# Fitting a minibinder to an archaeal molybdopterin oxidoreductase

How can a small helical protein cover an oily surface ringed by positive charge? This site on an archaeal molybdopterin oxidoreductase posed that problem, with a partly hydrophobic helix lying among lysines, an arginine and threonine-rich strands. All structures and outcomes here were computed, and none was measured in a laboratory.

Target sequence, possibly a single domain: MKNEIICISCPLGCYLTVNHNQNKLKNVIGNRCSLGLNYAKKEILNPERTLTTTVKVSNGNLPLVSVKTSQPIPKNKIFSAMKLLAKIKIDAPVEIGEKIIQNIFDTNANVIATKNIIKMKK

Starting minibinder, 83 residues: GPSRRELVARAEATSIRWMEAYIDDDERAQRRLARRLRRLLRRIARKAPPNSALARMVREGIAEGEPPFNIFFRLEAEVPLDD

Predicted structure:
């Protein structure tokens, strides 16, 4: 894969051509210093991953529901997303595909339930 | 033995290492670090007053099968963890 970016690490604004294979940098063309190489690594190595975890459920036949992001999100947002979801409690019933959070941290990913939870009666 | 403050610091470090293992798709490390974090949470709870919010949240989370990582983050958000 090949990407073209402009380095902003210094006032020269080097035009970089970056060759990579997923999360592995092959080479960088156009950098004049090590700052350009480091900038290219950060901009190209933006790995993503689907987050799976659980959310607390009140009044359900189970106290937790499994959830996932609807698409991969940046790895640097995984920790924040897990911390947010650990604090959330939703009320039963819960249906598969139900959006728990829409557009989490501006990633265009939703957090959706992956299991049905039935509401418990007294 | 270590203070509650010391155990909390170890739990935080363990949670960071667990997150790194999760990101790296290292399932063996994830399991090992989750077990370590669960043990640390139990030790933290034992050093807290038995009827404290801290002790209750740990006991309930373990009983409900909540992942240790989630229990720790909930504690950070809702209770003081210092001695």

The binder's first and fourth helices faced the target's helical residues Ile78, Phe79 and Met82, while the end of its third helix approached the target's Lys56 and Pro63. Each candidate was made from, and compared with, the best design so far.

## The first helix and the Phe79 patch

When I16V was introduced, predicted binding stayed about the same. Neither isoleucine nor valine made steady target contact from this first-helix position, which probably explains why removing a methyl group mattered little. The starting design was retained.

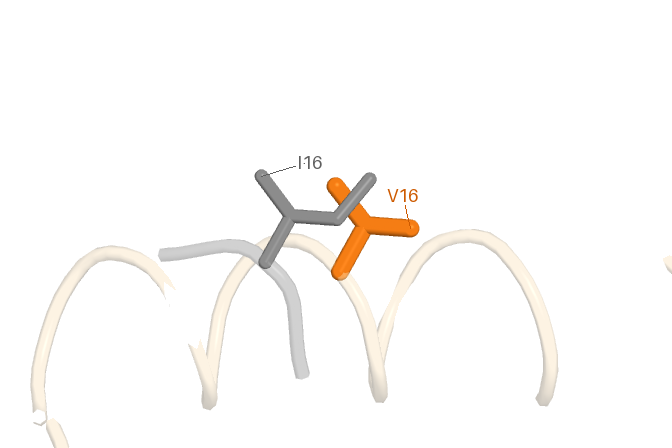
I16V, with no target residue near enough to draw; close-ups show old side chains in gray, new ones in orange and target residues in blue. Only one of the repeated predictions is pictured each time, with dashes for its possible hydrogen bonds; the text goes by what most predictions agree on, which may be fewer bonds.

Adding D25Y and F73Y made predicted binding much tighter. The binder's loop residue 25 traded a salt bridge with the target's Arg49 for packing against it, while Tyr73 on the fourth helix kept the old ring's contacts with Phe79 and Lys83. The binder's Ile16, Ile23 and Phe69 gained packing, although Tyr22 lost some and Glu76 lost its salt bridge. Neither mutation could be credited alone, and both were carried forward.

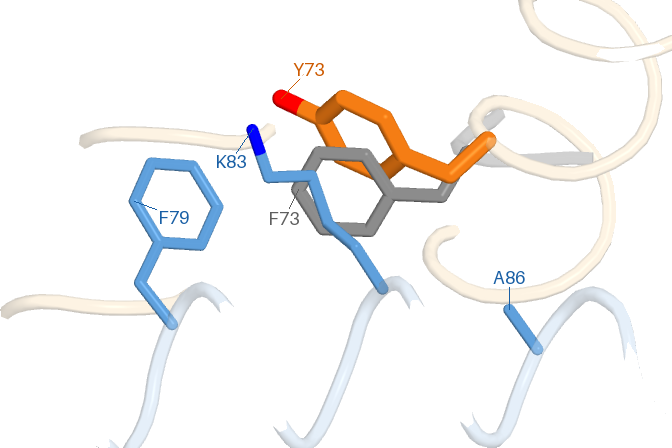
F73Y beside the target's Phe79, Lys83 and Ala86.

For the M19E and Y22F variant, predicted affinity declined sharply, and the model could not place the binder reliably. On the first helix, Met19 had covered the target's Phe79 and Met82, while Tyr22 had hydrogen-bonded to Thr52 and rested on Ile78. Either a charge on the oily patch or the missing hydroxyl could have been responsible.

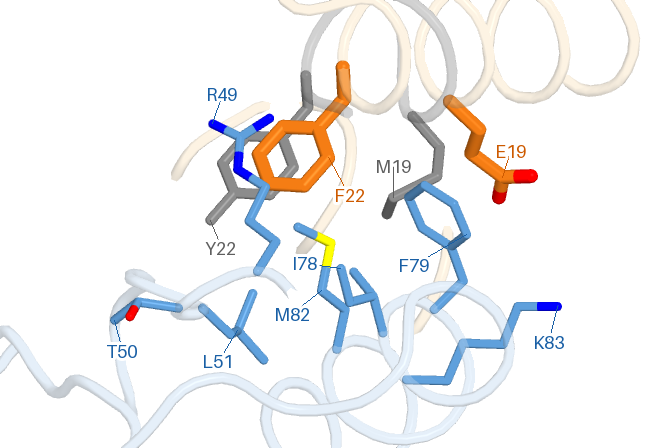
M19E and Y22F near the target's Leu51, Ile78, Phe79 and Met82.

For F69H, the model expected binding to fall. Phe69, on the binder's fourth helix, had spanned the target's Phe79, Met82 and Lys83; histidine kept only Met82. The smaller, more polar ring apparently covered this surface less well.

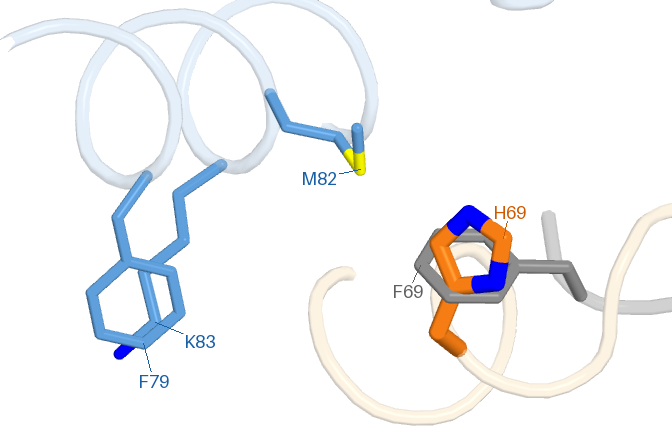
F69H against the target's Phe79, Met82 and Lys83.

## The edges and center of the helical face

With Y22L and R74F in the binder, its predicted affinity fell steeply. Leu22 lay against the target's Met82 but could not hydrogen-bond to Thr52. On the fourth helix, Arg74 had bonded to the backbone of the target's Ala86 despite the like charge of nearby Lys56; Phe74 only packed against Lys56 and Lys87. Lost hydrogen bonds at either position may have contributed.

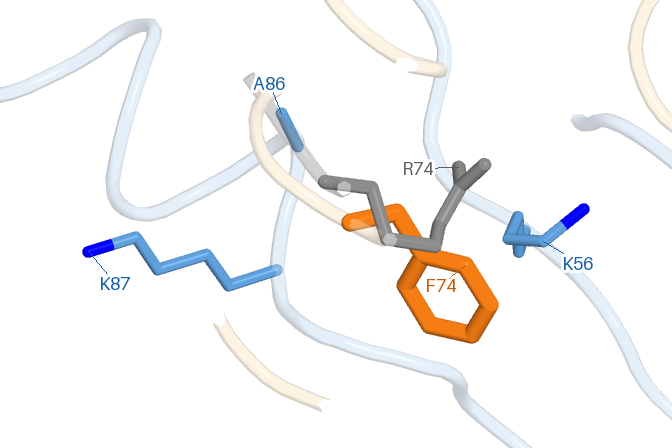
R74F among the target's Lys56, Ala86 and Lys87.

I23Y with F69M greatly weakened predicted binding and left no dependable pose. The binder's first-helix Ile23 had nestled against the target's Lys75 and Ile78, with its backbone bonded to Arg49. Added bulk there and the lost ring at position 69 were both possible causes.

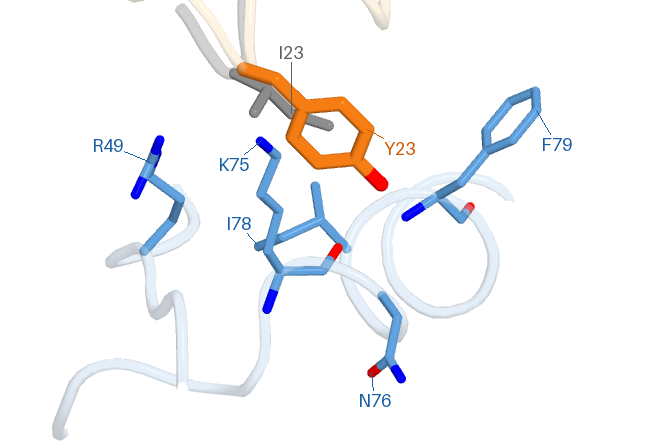
I23Y, overlaid on the earlier design's pose, near the target's Arg49, Lys75 and Ile78.

When we introduced I23Y with G65Q, predicted binding became far looser. Tyr23 kept isoleucine's contacts, and the binder's loop residue 65 only grazed the target's Leu64 before and after. The binder's Tyr22 exchanged one hydrogen bond to Thr52 for one to the Thr50 backbone, but such modest changes did not explain so large a loss.

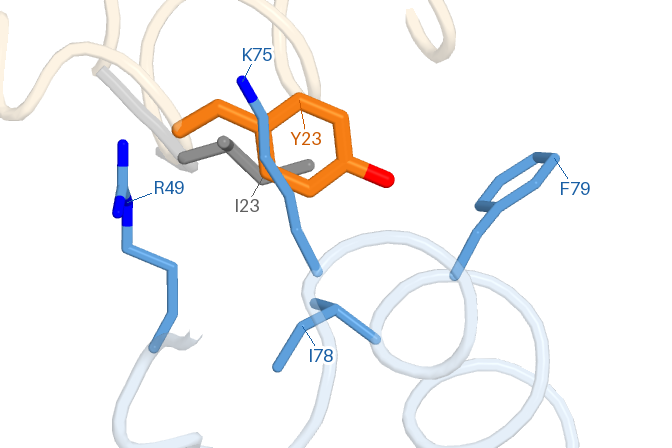
I23Y beside the target's Arg49, Lys75, Ile78 and Phe79.

Adding F69Y was expected to make binding much weaker. Tyrosine merely brushed the target's Thr53 and Met82, giving up phenylalanine's broad packing, and the binder's Arg74 lost its bond to Ala86. The extra hydroxyl seemed hard to accommodate with the ring seated.

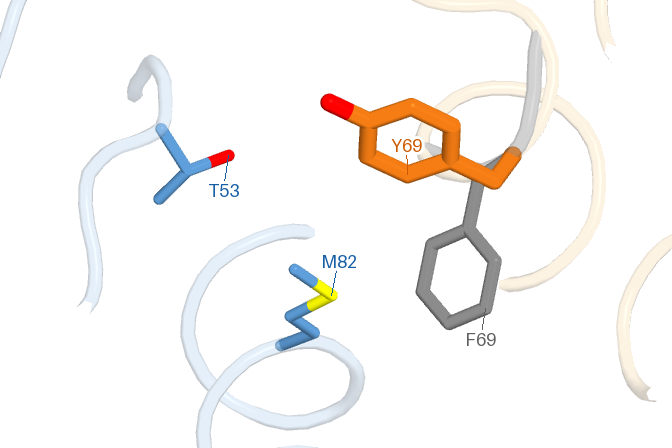
F69Y near the target's Thr53 and Met82, with the old binder overlaid on the new pose.

## The loop and fourth helix near Lys56

For the E66Q and R74Y variant, predicted affinity held roughly steady. The binder's loop residue 66 stayed against the target's Leu64 and added Lys56. Tyr74 lost the bond to Ala86 but lay along Lys56 and Lys87, as aromatic rings often do. New packing and relief of charge repulsion may have offset that loss and a lost bond between the binder's Tyr22 and Thr52. The pair was not kept.

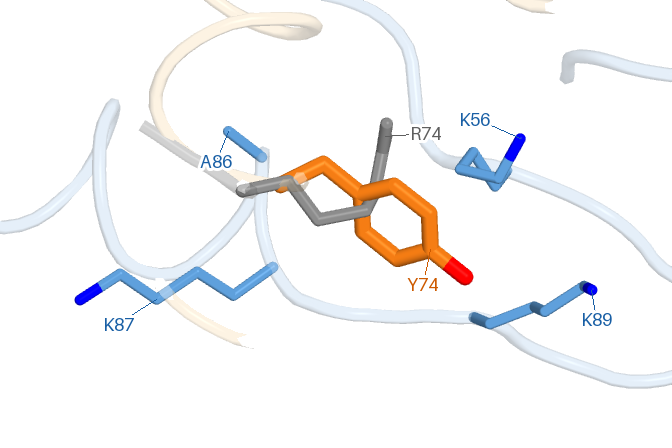
R74Y with the target's Lys56, Ala86, Lys87 and Lys89.

For P67Q, the model expected binding to rise. The binder's loop proline had only skimmed the target's Thr54 and Leu64, and glutamine made no lasting contact, so contacts did not explain the gain. Releasing proline's backbone constraint may have helped the adjoining fourth helix settle. This candidate became the best design so far.

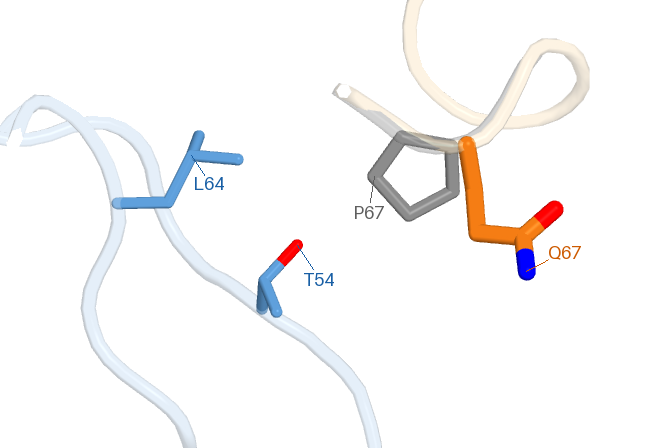
P67Q near the target's Thr54 and Leu64.

With R74K in the binder, its predicted affinity fell. Lysine kept the positive charge but scarcely reached the target's Lys56 and Ala86. Arginine's longer, flat-ended side chain apparently supplied packing and a hydrogen bond that charge alone could not replace.

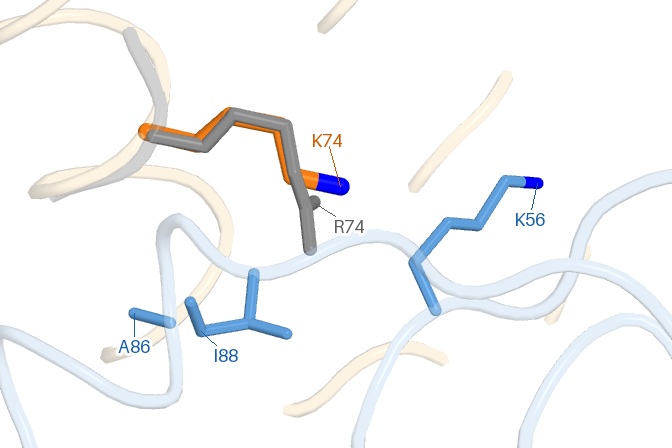
R74K near the target's Lys56, Ala86 and Ile88.

E64I with E66K weakened predicted binding greatly. Glu64, on the binder's third helix, had formed a salt bridge with the target's Lys56 and packed on Pro63; isoleucine only grazed Thr54 and Ser66. The binder's Lys66 lost hold of the target's Leu64. The pose shifted, pulling the binder's Trp18 off Met82 and Tyr22 off Ile78. Removing acids and adding a base beside Lys56 plausibly disfavored the old arrangement.

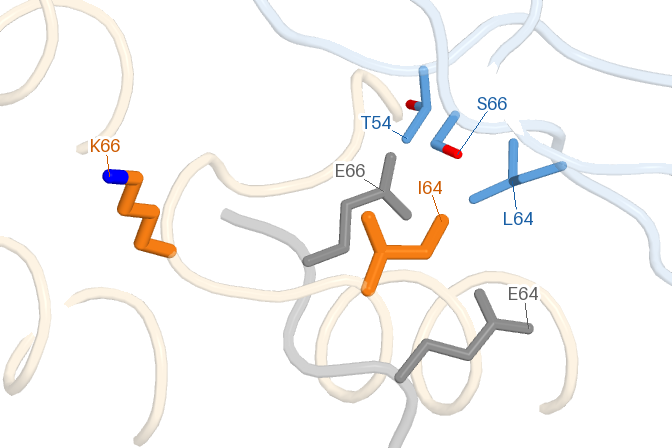
E64I and E66K near the target's Thr54, Leu64 and Ser66, with the old binder overlaid on the new pose.

## Around Met82 and the threonine strand

When F69Y was introduced on the Gln67 background, predicted binding was far looser. Tyr69 hydrogen-bonded to the target's Thr53 and packed on Met82, but left Phe79 and Lys83. The new bond apparently could not repay the lost packing.

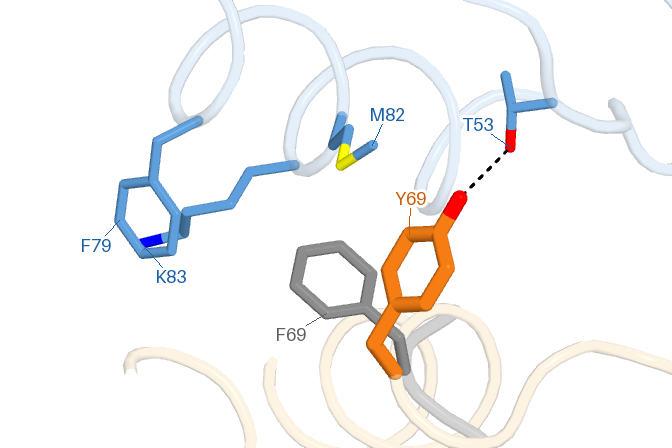
F69Y with the target's Thr53, Phe79, Met82 and Lys83.

Adding Y22V and G65M made predicted binding much weaker, with no trustworthy pose. Valine lacked the length and hydroxyl with which the binder's Tyr22 had reached the target's Thr52. The binder's Gly65 had made no steady contact, but replacing it could have strained the loop, so the cause remained unresolved.

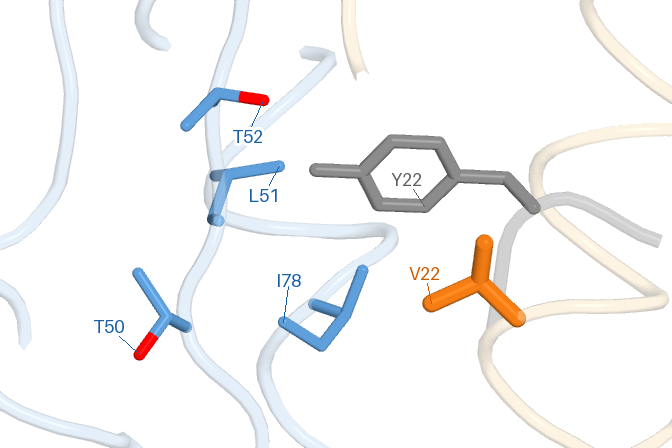
Y22V beside the target's Thr50, Leu51, Thr52 and Ile78.

For the R74H variant, predicted affinity declined steeply. Histidine still packed on the target's Lys56 but lost the bond to Ala86. It was probably too short to replace that bond or to reach Lys87, as tyrosine had.

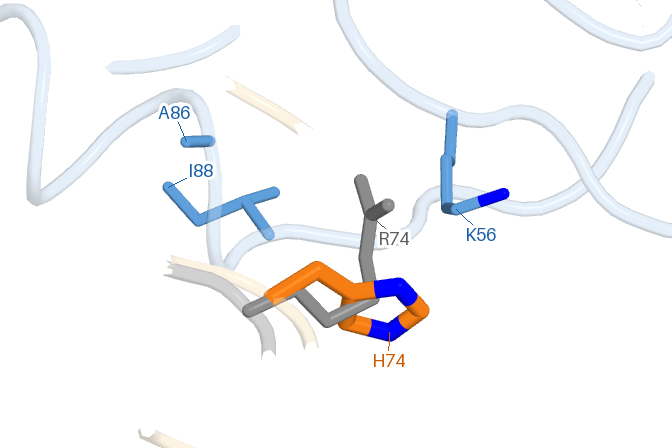
R74H near the target's Lys56, Ala86 and Ile88.

For F69M alone, the model expected a large fall in binding. Methionine held none of phenylalanine's contacts steadily, while the binder's Ile16 left the target's Phe79 and Asn70 lost its bond to Thr54. Hydrophobicity without a rigid ring seemed insufficient here.

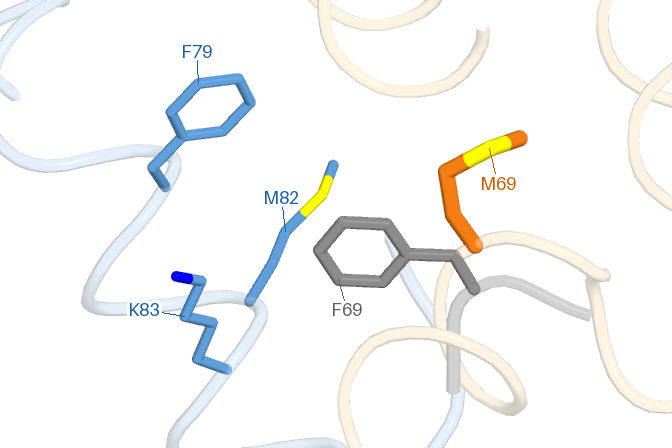
F69M near the target's Phe79, Met82 and Lys83.

With F69Y and Y73S in the binder, its predicted affinity fell sharply and its placement became uncertain. Both original rings had covered the target's Phe79 and Lys83. Serine probably left a gap, but F69Y alone had already been very costly, so the effect of Y73S could not be separated.

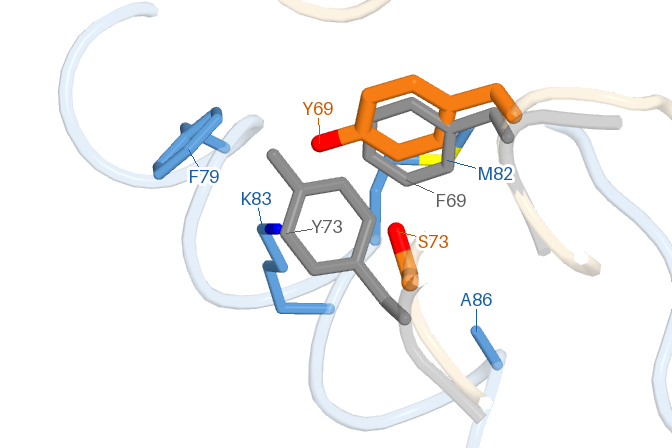
F69Y and Y73S facing the target's Phe79, Met82, Lys83 and Ala86.

N70A weakened predicted binding. This fourth-helix position still touched the target's Ala86 but lost its hydrogen bond to the Thr54 backbone, and the binder's Phe69 slipped off Phe79 and Lys83. Asparagine may therefore have both anchored the helix and positioned the neighboring ring.

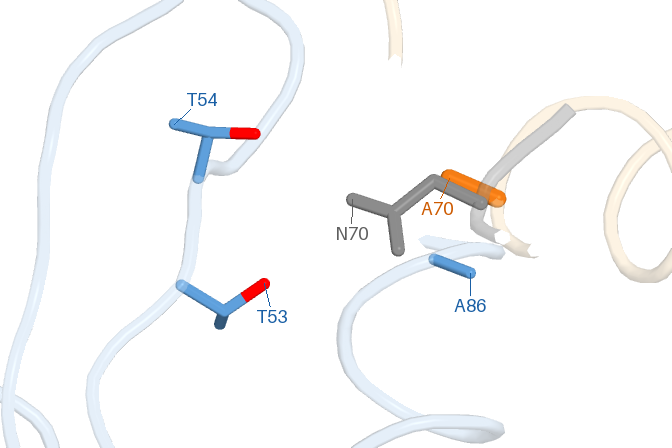
N70A beside the target's Thr53, Thr54 and Ala86.

## The interface as a whole

The best design overall carried D25Y, P67Q and F73Y. It had a confidently modelled interface and was predicted to bind far better than the start.

Final sequence: GPSRRELVARAEATSIRWMEAYIDYDERAQRRLARRLRRLLRRIARKAPPNSALARMVREGIAEGEQPFNIFYRLEAEVPLDD

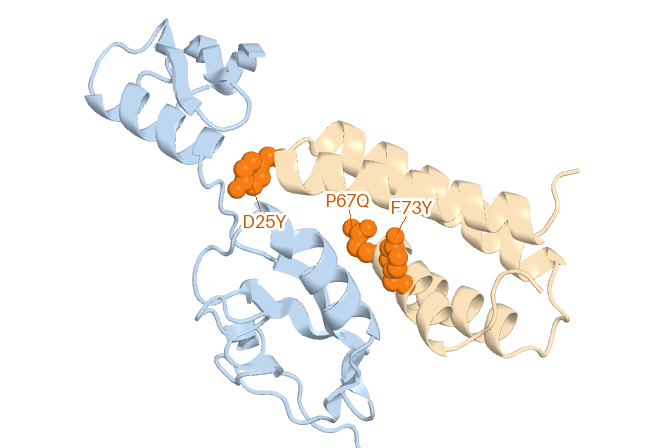
The final complex, with the target in pale blue, the binder in pale orange and side chains differing from the start as orange spheres.

The predictions favored a hydrophobic cover over the target's Ile78, Phe79 and Met82, supplied by the binder's Ile16, Trp18, Met19, Ile23, Phe69 and Tyr73. Position 69 most clearly needed phenylalanine; histidine, tyrosine and methionine all did worse.

Around that cover, they favored side chains able to bond to the target's backbone: Asn70 to Thr54, Arg74 to Ala86 and, on evidence from paired mutations only, Tyr22 to Thr52. Tyrosine at 74 was tolerated alongside E66Q, whereas lysine and histidine alone were not. Paired mutations also supported Tyr25 against the target's Arg49 and an acid at binder position 64 facing Lys56, while glutamine was preferred to proline at 67.

The predictions argued against changing Phe69, shortening Arg74 or removing Asn70's amide. Less certainly, they discouraged charge at binder position 19, bulk at 23, replacement of Gly65 and added positive charge in the loop facing the target's Lys56.